# Refining a minibinder against a Lactobacillus ATP-binding cassette domain-containing protein

The target is an ATP-binding cassette domain-containing protein from Lactobacillus.

Target sequence: MFPIHYAKNDEPIFHNLNLDFLLQNKYILTGDSAAGKSTILNLIGGLLRNYQGEINLGNIRYDQISDHDLHQKISYLQQDPYIFSASLKWNLTLGKEISTQKINKVIKECGLEDLIATLPKGIDTVLDDQGKQLSGGQKQRIAFAREILRDTPIYLLDEATSALDKASSIQLERLILTKQDKTVIMVTHHLRNEIEQLANEVINLNKIKNTTSENI

Starting binder sequence: MDFDNYELPQLFKRMEELQKSGNKEELEKVKKRIAESGSTDYVVRLLSKFGSFEDLEEYLREQER

Structure prediction before any mutation:
């Protein structure tokens, strides 16, 4: 990994940042609110292009990969996921043909059975007004199910269970972190011992950022 | 994929308008076109980040320049 410099509004956030994420490993990023945790995820996810230096996926530079191709390899689980004014089934599949068995498995794994039981047409129920009636935790469960069905090699989690109770957060985070074939990078304010033990490495951005910034 | 970055967000916006108006025939046509695009997940991620079609459209215009 080459040094990365990223600045927003002419204020540097990172200077000479070097990070390596190994395939199929699980990482947790920690640090205070000013440490740039979400900025790192947005850089890795290809949403921030105004940086100096180099980001690579294997041997291929990000500037040599189209946005479309990069985003087909990355599932990005966010704190406030978008819910379409469409059926729950459509929100899970995004219109792709997916077997009923696979959909039902993910529904159980993500704890969506109780929500579906309250819906008048089950998974065929239309979620009016961008799912306004859904709780934040229900929206986060839908986003998890959606992205597990996408089944990409890389998962980025940015406060993705923040609206869920402790037991539910652990359930969903464990579900992703135990997928042996996936690279996972997770940011959370509420790092729990049960989850920390599943990570190959916990990276404290305050420690790395402060050292780099003061030496330049 | 054959859609440019503008067309796919406009299809999602159109889908939500059609859902509200109840035009089922057109809604299914738009849903089918969205499903065939191959870039649906990128747009979903951007909508989750920006929270509005207007902000997403501005971002996409800036990427073209």
């Amino acid at each position: 990994m080459f040094p990365i410099h990223y600045a927003k509004n002419d204020e540097p956030i990172f200077h000479n940042l070097n990070l390596d994420f190994l395939l199929q490993n699980k990482y947790i990023l920690t640090g205070d609110s000013a440490a740039g945790k979400s900025t790192i995820l947005n850089l890795i996810g290809g949403l921030l292009r105004n940086y100096q230096g180099e980001i690579n996926l294997g041997n291929i530079r990000y500037d040599q990969i189209s946005d479309h191709d990069l985003h087909q390899k990355i599932s990005y689980l966010q704190q406030d996921p978008y819910i379409f004014s469409a059926s729950l089934k459509w929100n899970l599949t995004l219109g792709k043909e997916i077997s009923t068995q696979k959909i039902n498995k993910v529904i159980k794994e993500c704890g969506l059975e109780d929500l579906i039981a309250t819906l008048p047409k089950g998974i065929d129920t239309v979620l009016d007004d961008q799912g306004k009636q859904l709780s934040g935790g229900q929206k986060q469960r839908i986003a998890f199910a959606r992205e597990i069905l996408r089944d990409t090699p890389i998962y980025l989690l940015d406060e993705a269970t923040s609206a869920l109770d402790k037991a539910s957060s652990i359930q969903l985070e464990r579900l992703i972190l135990t997928k042996q074939d996936k690279t996972v990078i997770m940011v959370t304010h509420h790092l729990r011992n049960e989850i920390e033990q599943l990570a190959n490495e916990v990276i404290n951005l305050n420690k790395i950022k402060n050292t780099t910034s003061e030496n330049i | 994929m054959d859609f440019d970055n503008y067309e796919l967000p406009q299809l999602f916006k159109r889908m939500e308008e059609l859902q509200k108006s109840g035009n089922k025939e057109e809604l299914e046509k738009v849903k089918k076109r969205i499903a065939e695009s191959g870039s649906t997940d990128y747009v979903v991620r951007l909508l989750s980040k920006f929270g509005s079609f207007e902000d997403l459209e501005e971002y996409l215009r800036e990427q073209e320049r």

All structures and binding outcomes here are computed predictions, and none has been checked by experiment.

## 1. Lys31 to Gln and Gly38 to Glu

In the binder's second helix, Lys31 rests against target Trp90, while Gly38, in the following loop, hydrogen-bonds through its backbone to target His68 and Gln72. With Gln31 and Glu38, predicted binding is much stronger, and this candidate becomes the parent sequence.

Gln31 stays against Trp90. Glu38 keeps the backbone bond to Gln72 and uses its side chain to bond with His68. That polar pairing may help, but the two mutations share the credit.

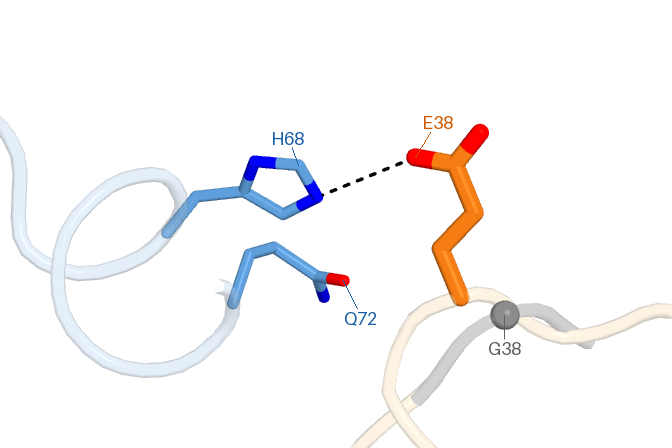
Gly38 to Glu beside target His68 and Gln72, with the old side chain gray, the new one orange and target residues blue. Only one of the repeated predictions is pictured each time, with dashes for its possible hydrogen bonds; the discussion ignores those that don't recur across predictions.

## 2. Ile34 to Asn, Glu38 to Trp and Val44 to Ala

Binder Ile34 touches target Trp90, Glu38 bonds to target His68 and Gln72, and Val44, in the third helix, sits against target Phe84 and Leu94. The candidate comes out far behind in the prediction and is dropped.

No reliable bound arrangement emerges. Shrinking one hydrophobic side chain, making another polar and replacing a carboxylate with a bulky ring could each be costly.

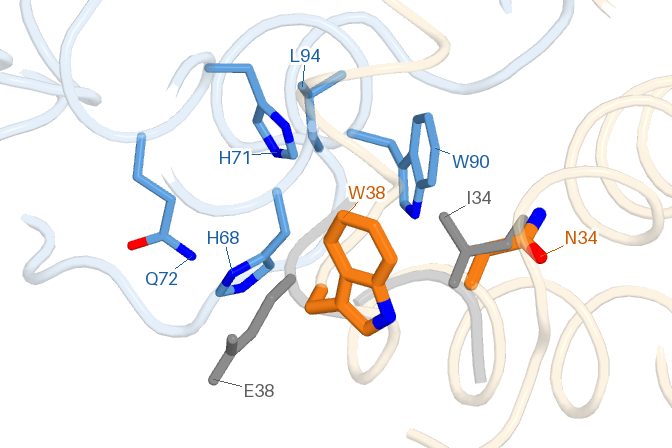
Glu38 to Trp and Ile34 to Asn, with target His68, Gln72, Trp90 and Leu94.

## 3. Val44 to Ala

This time binder Val44, lying against target Phe84 and Leu94, changes alone. The modelled interaction gets much weaker, so valine stays.

Ala44 reaches Phe84 but not Leu94. Binder Asp41 also loses its salt bridge to target Lys96, although new backbone bonds form to that lysine. A single methyl group probably leaves this hydrophobic patch underfilled.

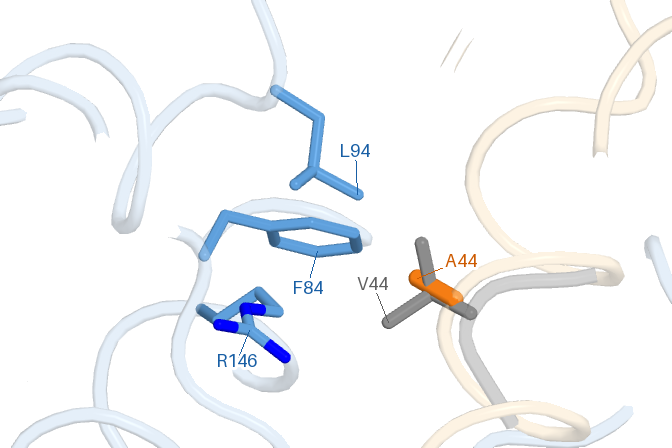
Val44 to Ala among target Phe84, Leu94 and Arg146.

## 4. Met15 to Ile

From the binder's first helix, Met15 contacts target Phe84, Ala86 and Trp90. Isoleucine makes the candidate far less likely to bind, by the model, and is not kept.

Ile15 only grazes target Ser85 and Ala86, losing both aromatic partners. Both side chains are hydrophobic, but the shorter, branched isoleucine apparently cannot follow methionine's path to the rings.

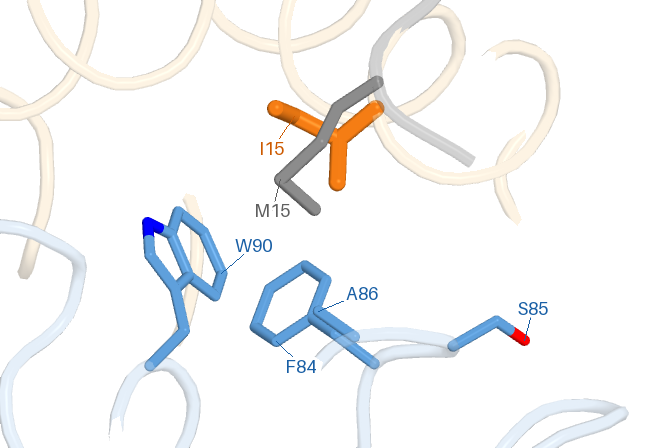
Met15 to Ile near target Phe84, Ser85, Ala86 and Trp90.

## 5. Gln31 to Val, Ala35 to Met and Arg45 to Gln

Binder Gln31 and Ala35 touch target Trp90 and Gly95, respectively. Binder Arg45 lies against target Tyr76 and Gly45, bonding to the glycine's backbone. The modelled interface deteriorates sharply, and the parent sequence stands.

The model cannot place this candidate with confidence. Methionine may be too large so close to the target's loop, but no single cause can be picked out.

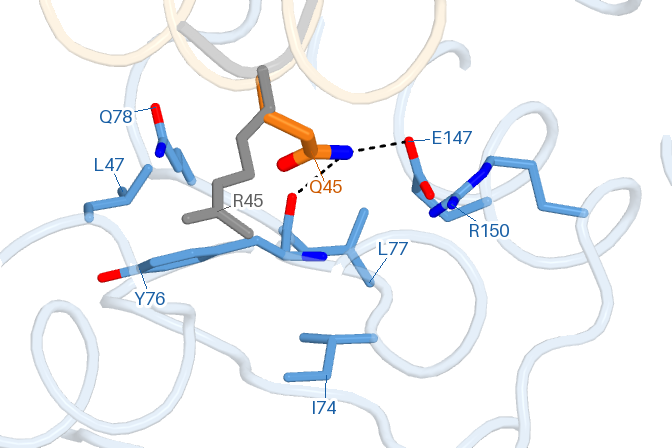
Arg45 to Gln, with target residues including Leu47, Tyr76, Gln78 and Arg150.

## 6. Phe12 to Trp, Val44 to Pro and Leu47 to Ile

These binder residues all meet target Phe84. Phe12 also touches target Trp90, Val44 target Leu94, and Leu47 target Tyr82. Predicted binding is far weaker, and the mutations are discarded.

No dependable complex is found. Proline is a natural suspect because it cannot donate the backbone hydrogen bond a helix needs, though the other changes may contribute.

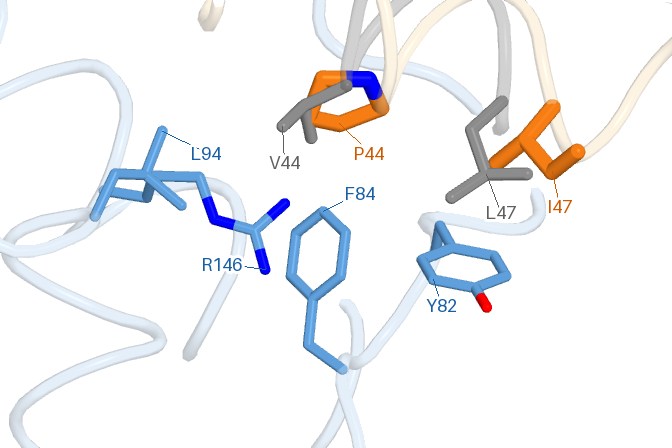
Val44 to Pro and Leu47 to Ile beside target Tyr82, Phe84, Leu94 and Arg146.

## 7. Glu16 to Ile

Glu16, in the binder's first helix, hydrogen-bonds to target Gln130 and the backbone of target Ser85. Isoleucine comes out behind in the prediction, so glutamate remains.

Ile16 merely brushes target Tyr82 and Gln130. A hydrocarbon side chain cannot accept hydrogen bonds, and it seems to gain too little packing to compensate.

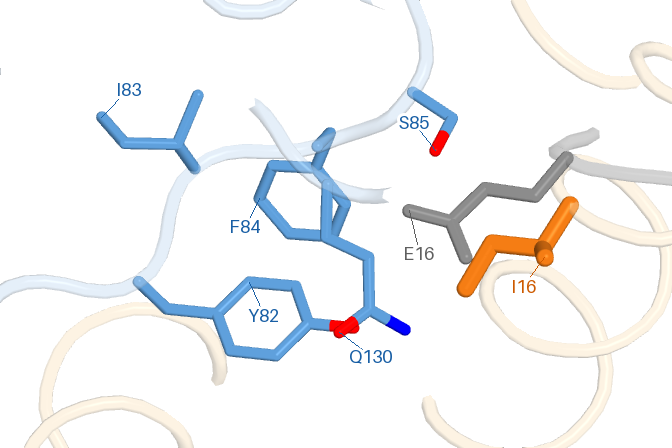
Glu16 to Ile near target Tyr82, Ser85 and Gln130.

## 8. Ala35 to Gly

Ala35, in the binder's second helix, presses on target Gly95. With glycine, the modelled interface improves, and the candidate becomes the parent sequence.

Gly35 makes only light contact with the target loop from Leu94 to Lys96, and no new bond explains the gain. Removing the methyl group may let the two backbones fit together more comfortably.

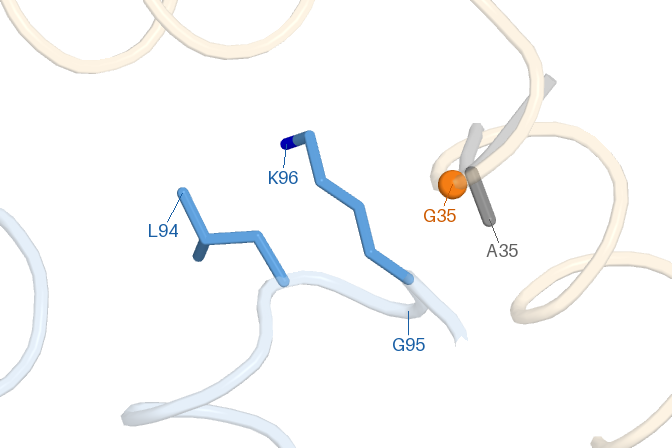
Ala35 to Gly against target Leu94, Gly95 and Lys96.

## 9. Gly35 to Thr and Ser39 to Leu

Binder Gly35 skims that same loop, and Ser39, in the third helix, lightly touches target His68. The modelled interaction gets much weaker, and neither mutation is kept.

Thr35 bonds to the backbone of target Leu94 and contacts Gly95 and Lys96, while Leu39 finds no lasting partner. Binder Glu38 loses its bond to His68, and Met15 leaves target Ala86. The added bulk may shift the binder, so a local gain costs contacts elsewhere.

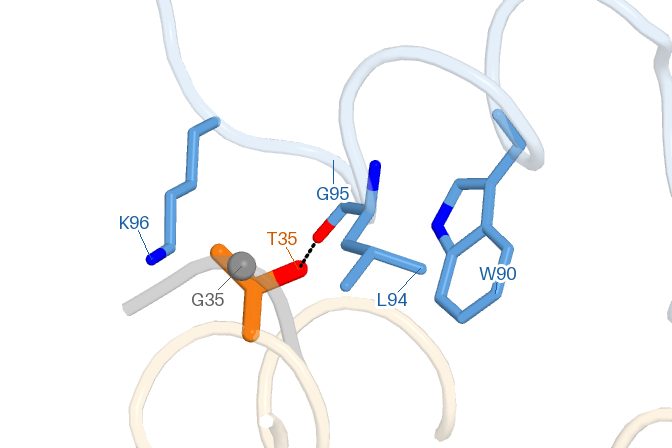
Gly35 to Thr with target Trp90, Leu94, Gly95 and Lys96.

## 10. Met15 to Phe and Thr40 to Arg

Binder Met15 spans target Phe84, Ala86 and Trp90, while Thr40, in the third helix, rests on target Leu94. This candidate falls far behind in the prediction and is set aside.

Phe15 keeps Ala86 and Trp90 but loses Phe84, as isoleucine did. Arg40 still touches Leu94 but brings a positive charge close to target Lys96. Poor fit, repulsion or both could be responsible.

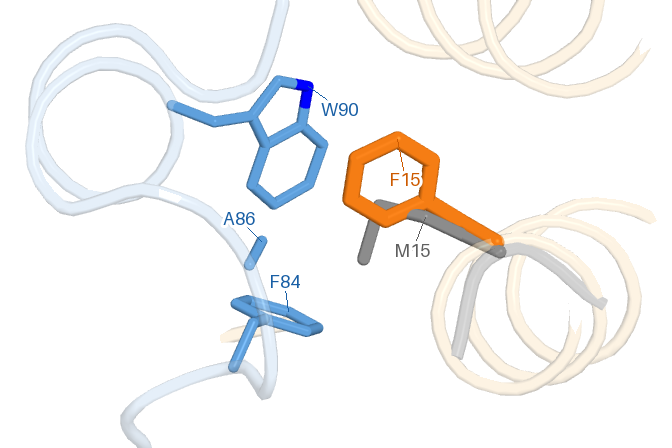
Met15 to Phe beside target Phe84, Ala86 and Trp90.

## 11. Val44 to Thr

Binder Val44 occupies the patch formed by target Phe84 and Leu94. With threonine, predicted binding is essentially unchanged, and the parent sequence keeps valine.

Thr44 retains both contacts. Threonine has nearly valine's branched shape, with a hydroxyl replacing one methyl. Taken with the alanine result, this suggests that filling the space matters more than being purely hydrophobic.

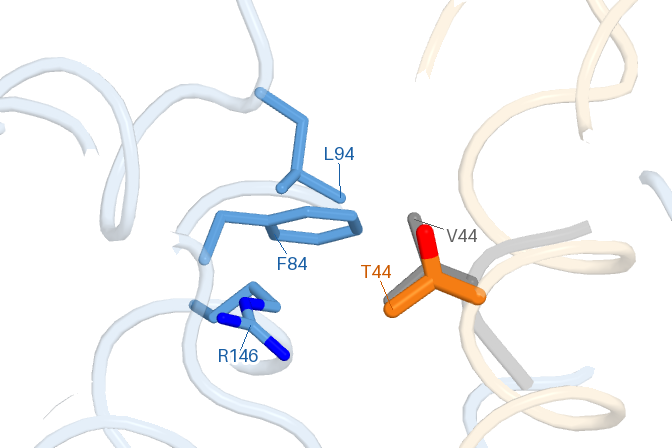
Val44 to Thr among target Phe84, Leu94 and Arg146.

## 12. Tyr42 to Thr

Tyr42, in the binder's third helix, lies against target His71. The threonine candidate is less likely to bind, by the model, so tyrosine stays.

Thr42 still touches His71, and neighboring binder residues even gain contacts, so the loss has no obvious explanation. A broad ring may cover the histidine better than a small side chain can.

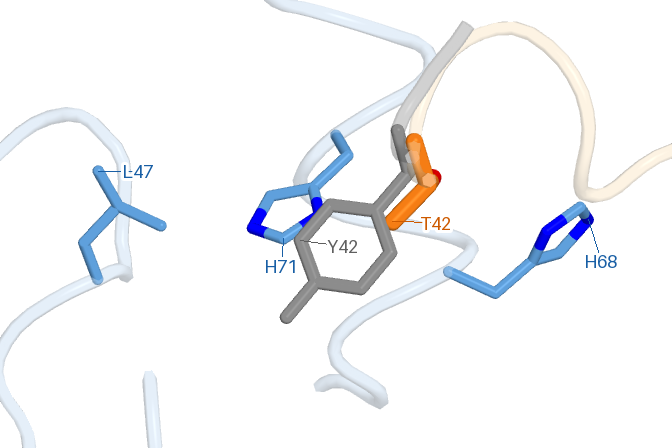
Tyr42 to Thr near target Leu47, His68 and His71.

## 13. Leu47 to Phe

The binder's Leu47, in the third helix, nestles against target Tyr82 and Phe84. The modelled interface deteriorates greatly with phenylalanine, and leucine is retained.

Phe47 touches the same rings, so the contacts alone do not account for the drop. Its larger, rigid side chain may fit awkwardly where leucine sits easily.

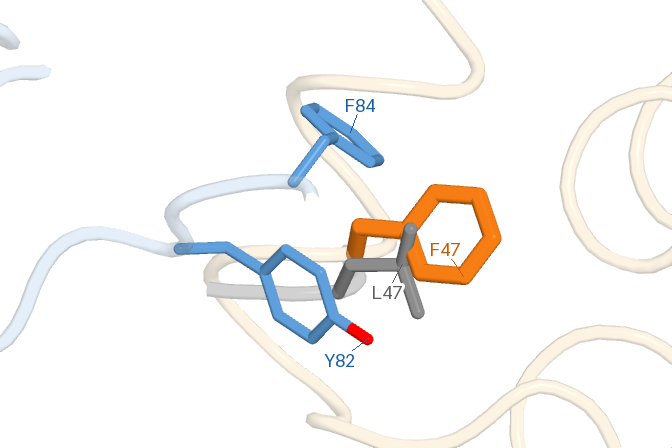
Binder Leu47 to Phe against target Tyr82 and Phe84.

## 14. Tyr59 to Leu

Tyr59, in the binder's fourth helix, just reaches the target's Leu47. Predicted binding is weaker with leucine, which is not carried forward.

Leu59 has no persistent contact with the target. So light a contact seems a small thing to lose, and the ring may also support the binder's own fold.

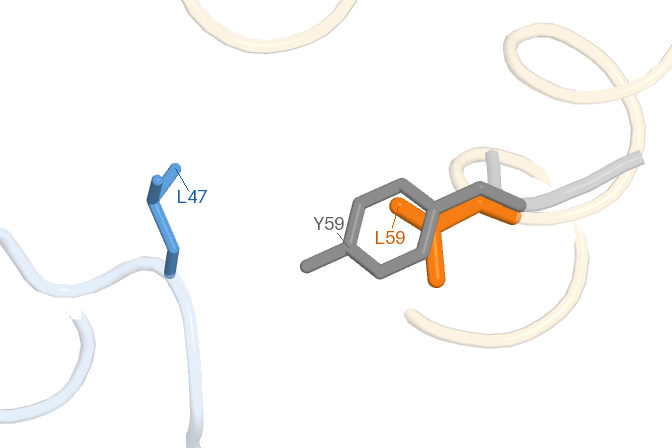
Tyr59 to Leu near the target's Leu47.

## 15. Asp41 to Gly, Arg45 to Met and Glu62 to Lys

In the binder's third helix, Asp41 forms salt bridges with target Lys96 and Arg150 but also lies near the like-charged target Glu147. Binder Arg45 lies along target Gly45, Leu47 and Tyr76, bonding to the Gly45 backbone and to His71. Binder Glu62, in the fourth helix, has no regular target partner. The modelled interaction gets stronger, and this candidate becomes the parent sequence.

Gly41 only brushes target Leu94 and Arg150, and Lys62 stays clear of the target. Met45 keeps Leu47 and Tyr76 and gains a backbone bond to target Gln78. The backbones of binder Gly35 and Ser37 now bond to Lys96, and binder Lys49 bonds to target Asn42. Relief of repulsion and a hydrophobic fit at position 45 may outweigh the lost salt bridges, though no mutation is tested alone.

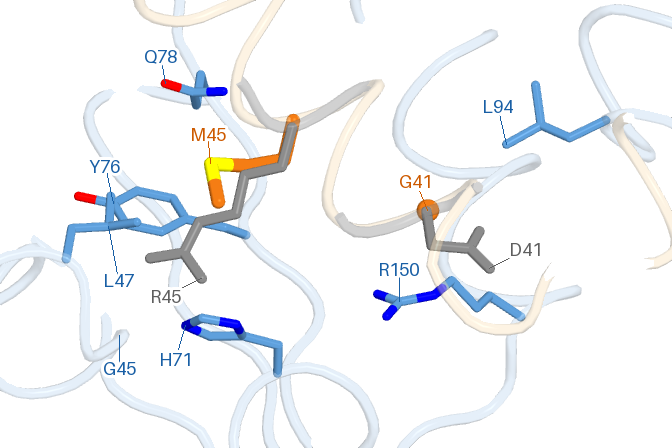
Arg45 to Met and Asp41 to Gly, with target residues including Leu47, Tyr76, Gln78, Leu94 and Arg150.

## 16. Phe12 to His and Gly41 to Ser

Phe12, in the binder's first helix, contacts target Phe84 and Trp90, while Gly41 passes lightly by target Leu94 and Arg150. By the model, this candidate is much less likely to bind, and the parent sequence is unchanged.

His12 keeps Phe84 but loses Trp90. Ser41 gains a hydrogen bond to Arg150, and binder Tyr42 gains one to target Asp67. The smaller, more polar ring at position 12 is a plausible cause, although serine cannot be ruled out.

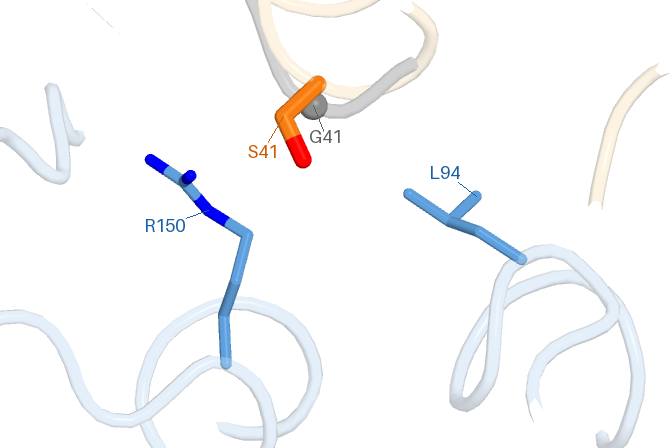
Gly41 to Ser beside target Leu94 and Arg150.

## 17. Tyr59 to Phe

Binder Tyr59 makes glancing contact with the target's Leu47. Phenylalanine comes out about level in the prediction, and tyrosine stays.

Phe59 preserves that light touch. Since leucine fell behind here, the ring appears to matter while the hydroxyl is dispensable.

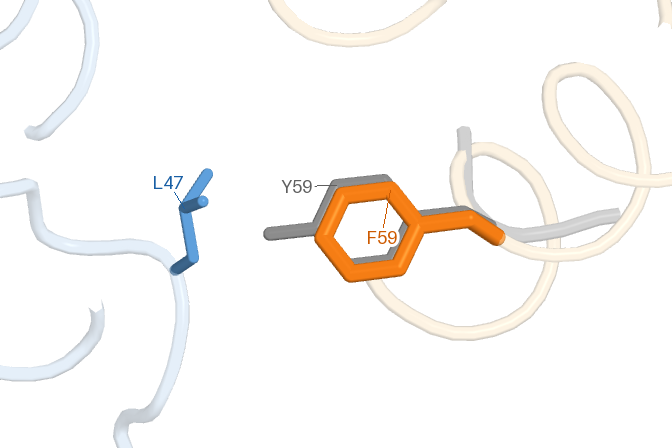
Tyr59 to Phe near the target's Leu47.

## 18. Asp4 to Ser, Phe53 to Tyr and Arg65 to Gln

Asp4 and Arg65, near the binder's ends, have no stable target contacts, and Phe53, in the fourth helix, grazes target Tyr82. The modelled interface holds about steady, and the mutations are not adopted.

Ser4 and Gln65 remain unengaged, while Tyr53 skims target Tyr82 and Phe84. Binder Glu16 trades its bond to target Gln130 for bonds to Tyr82 and Ser85. These changes are probably too peripheral to matter much.

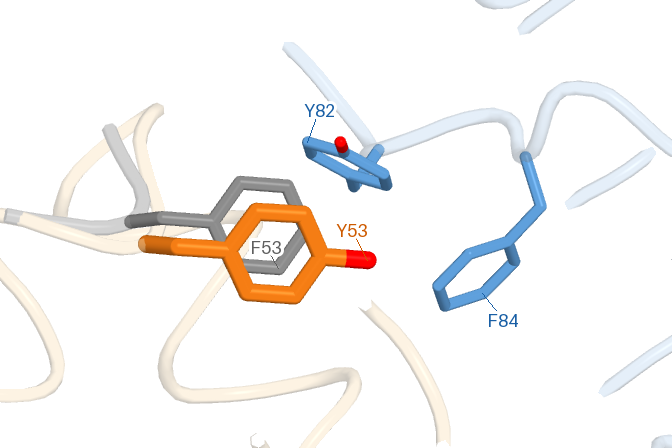
Phe53 to Tyr beside target Tyr82 and Phe84.

## The resulting design

The best design is candidate 15, which carries Lys31 to Gln, Ala35 to Gly, Gly38 to Glu, Asp41 to Gly, Arg45 to Met and Glu62 to Lys. Its interface is modelled with confidence, and its predicted binding is far stronger than the starting binder's.

Final binder sequence: MDFDNYELPQLFKRMEELQKSGNKEELEKVQKRIGESESTGYVVMLLSKFGSFEDLEEYLRKQER

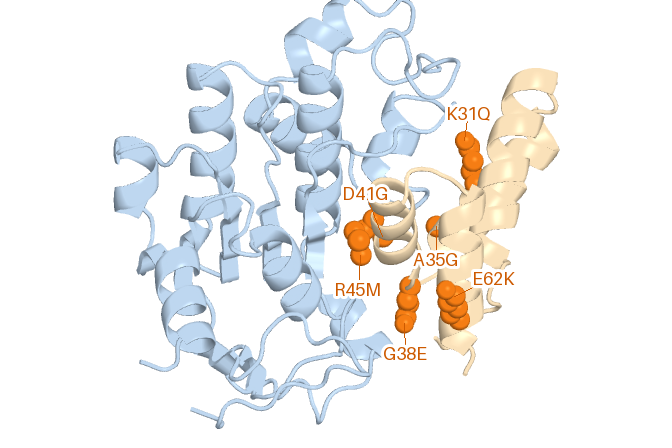
The whole final complex, with the target pale blue, the binder pale orange and side chains that differ from the start as orange spheres.

## What this target wants from a binder

The predictions favor closely fitted hydrophobic side chains around target Tyr82, Phe84, Trp90 and Leu94. Binder Phe12, Met15, Ile34, Val44 and Leu47 supply them, with Gln31 and Thr40 alongside. Shape appears decisive: position 15 favors flexible methionine, position 44 valine or the similarly shaped threonine, and position 47 leucine over phenylalanine.

Around this core, the model favors a hydrogen-bond acceptor at binder position 16, facing target Ser85 and Gln130, and glycine at 35, beside the target's Gly95 loop. Aromatic rings are preferred at binder positions 42 and 59. Binder Met45 and Lys49 cover target Leu47 and Tyr76, and Ser48 bonds to the backbone of target Tyr82. Glu38, Gly41 and Met45 belong to favored combinations, so their individual worth is uncertain.

The predictions argue against underfilling or overfilling the hydrophobic core. More tentatively, they discourage bulk at position 35, proline in the third helix and positive charge beside target Lys96. An added hydrogen bond does not guarantee stronger predicted binding, particularly when core packing is lost with it.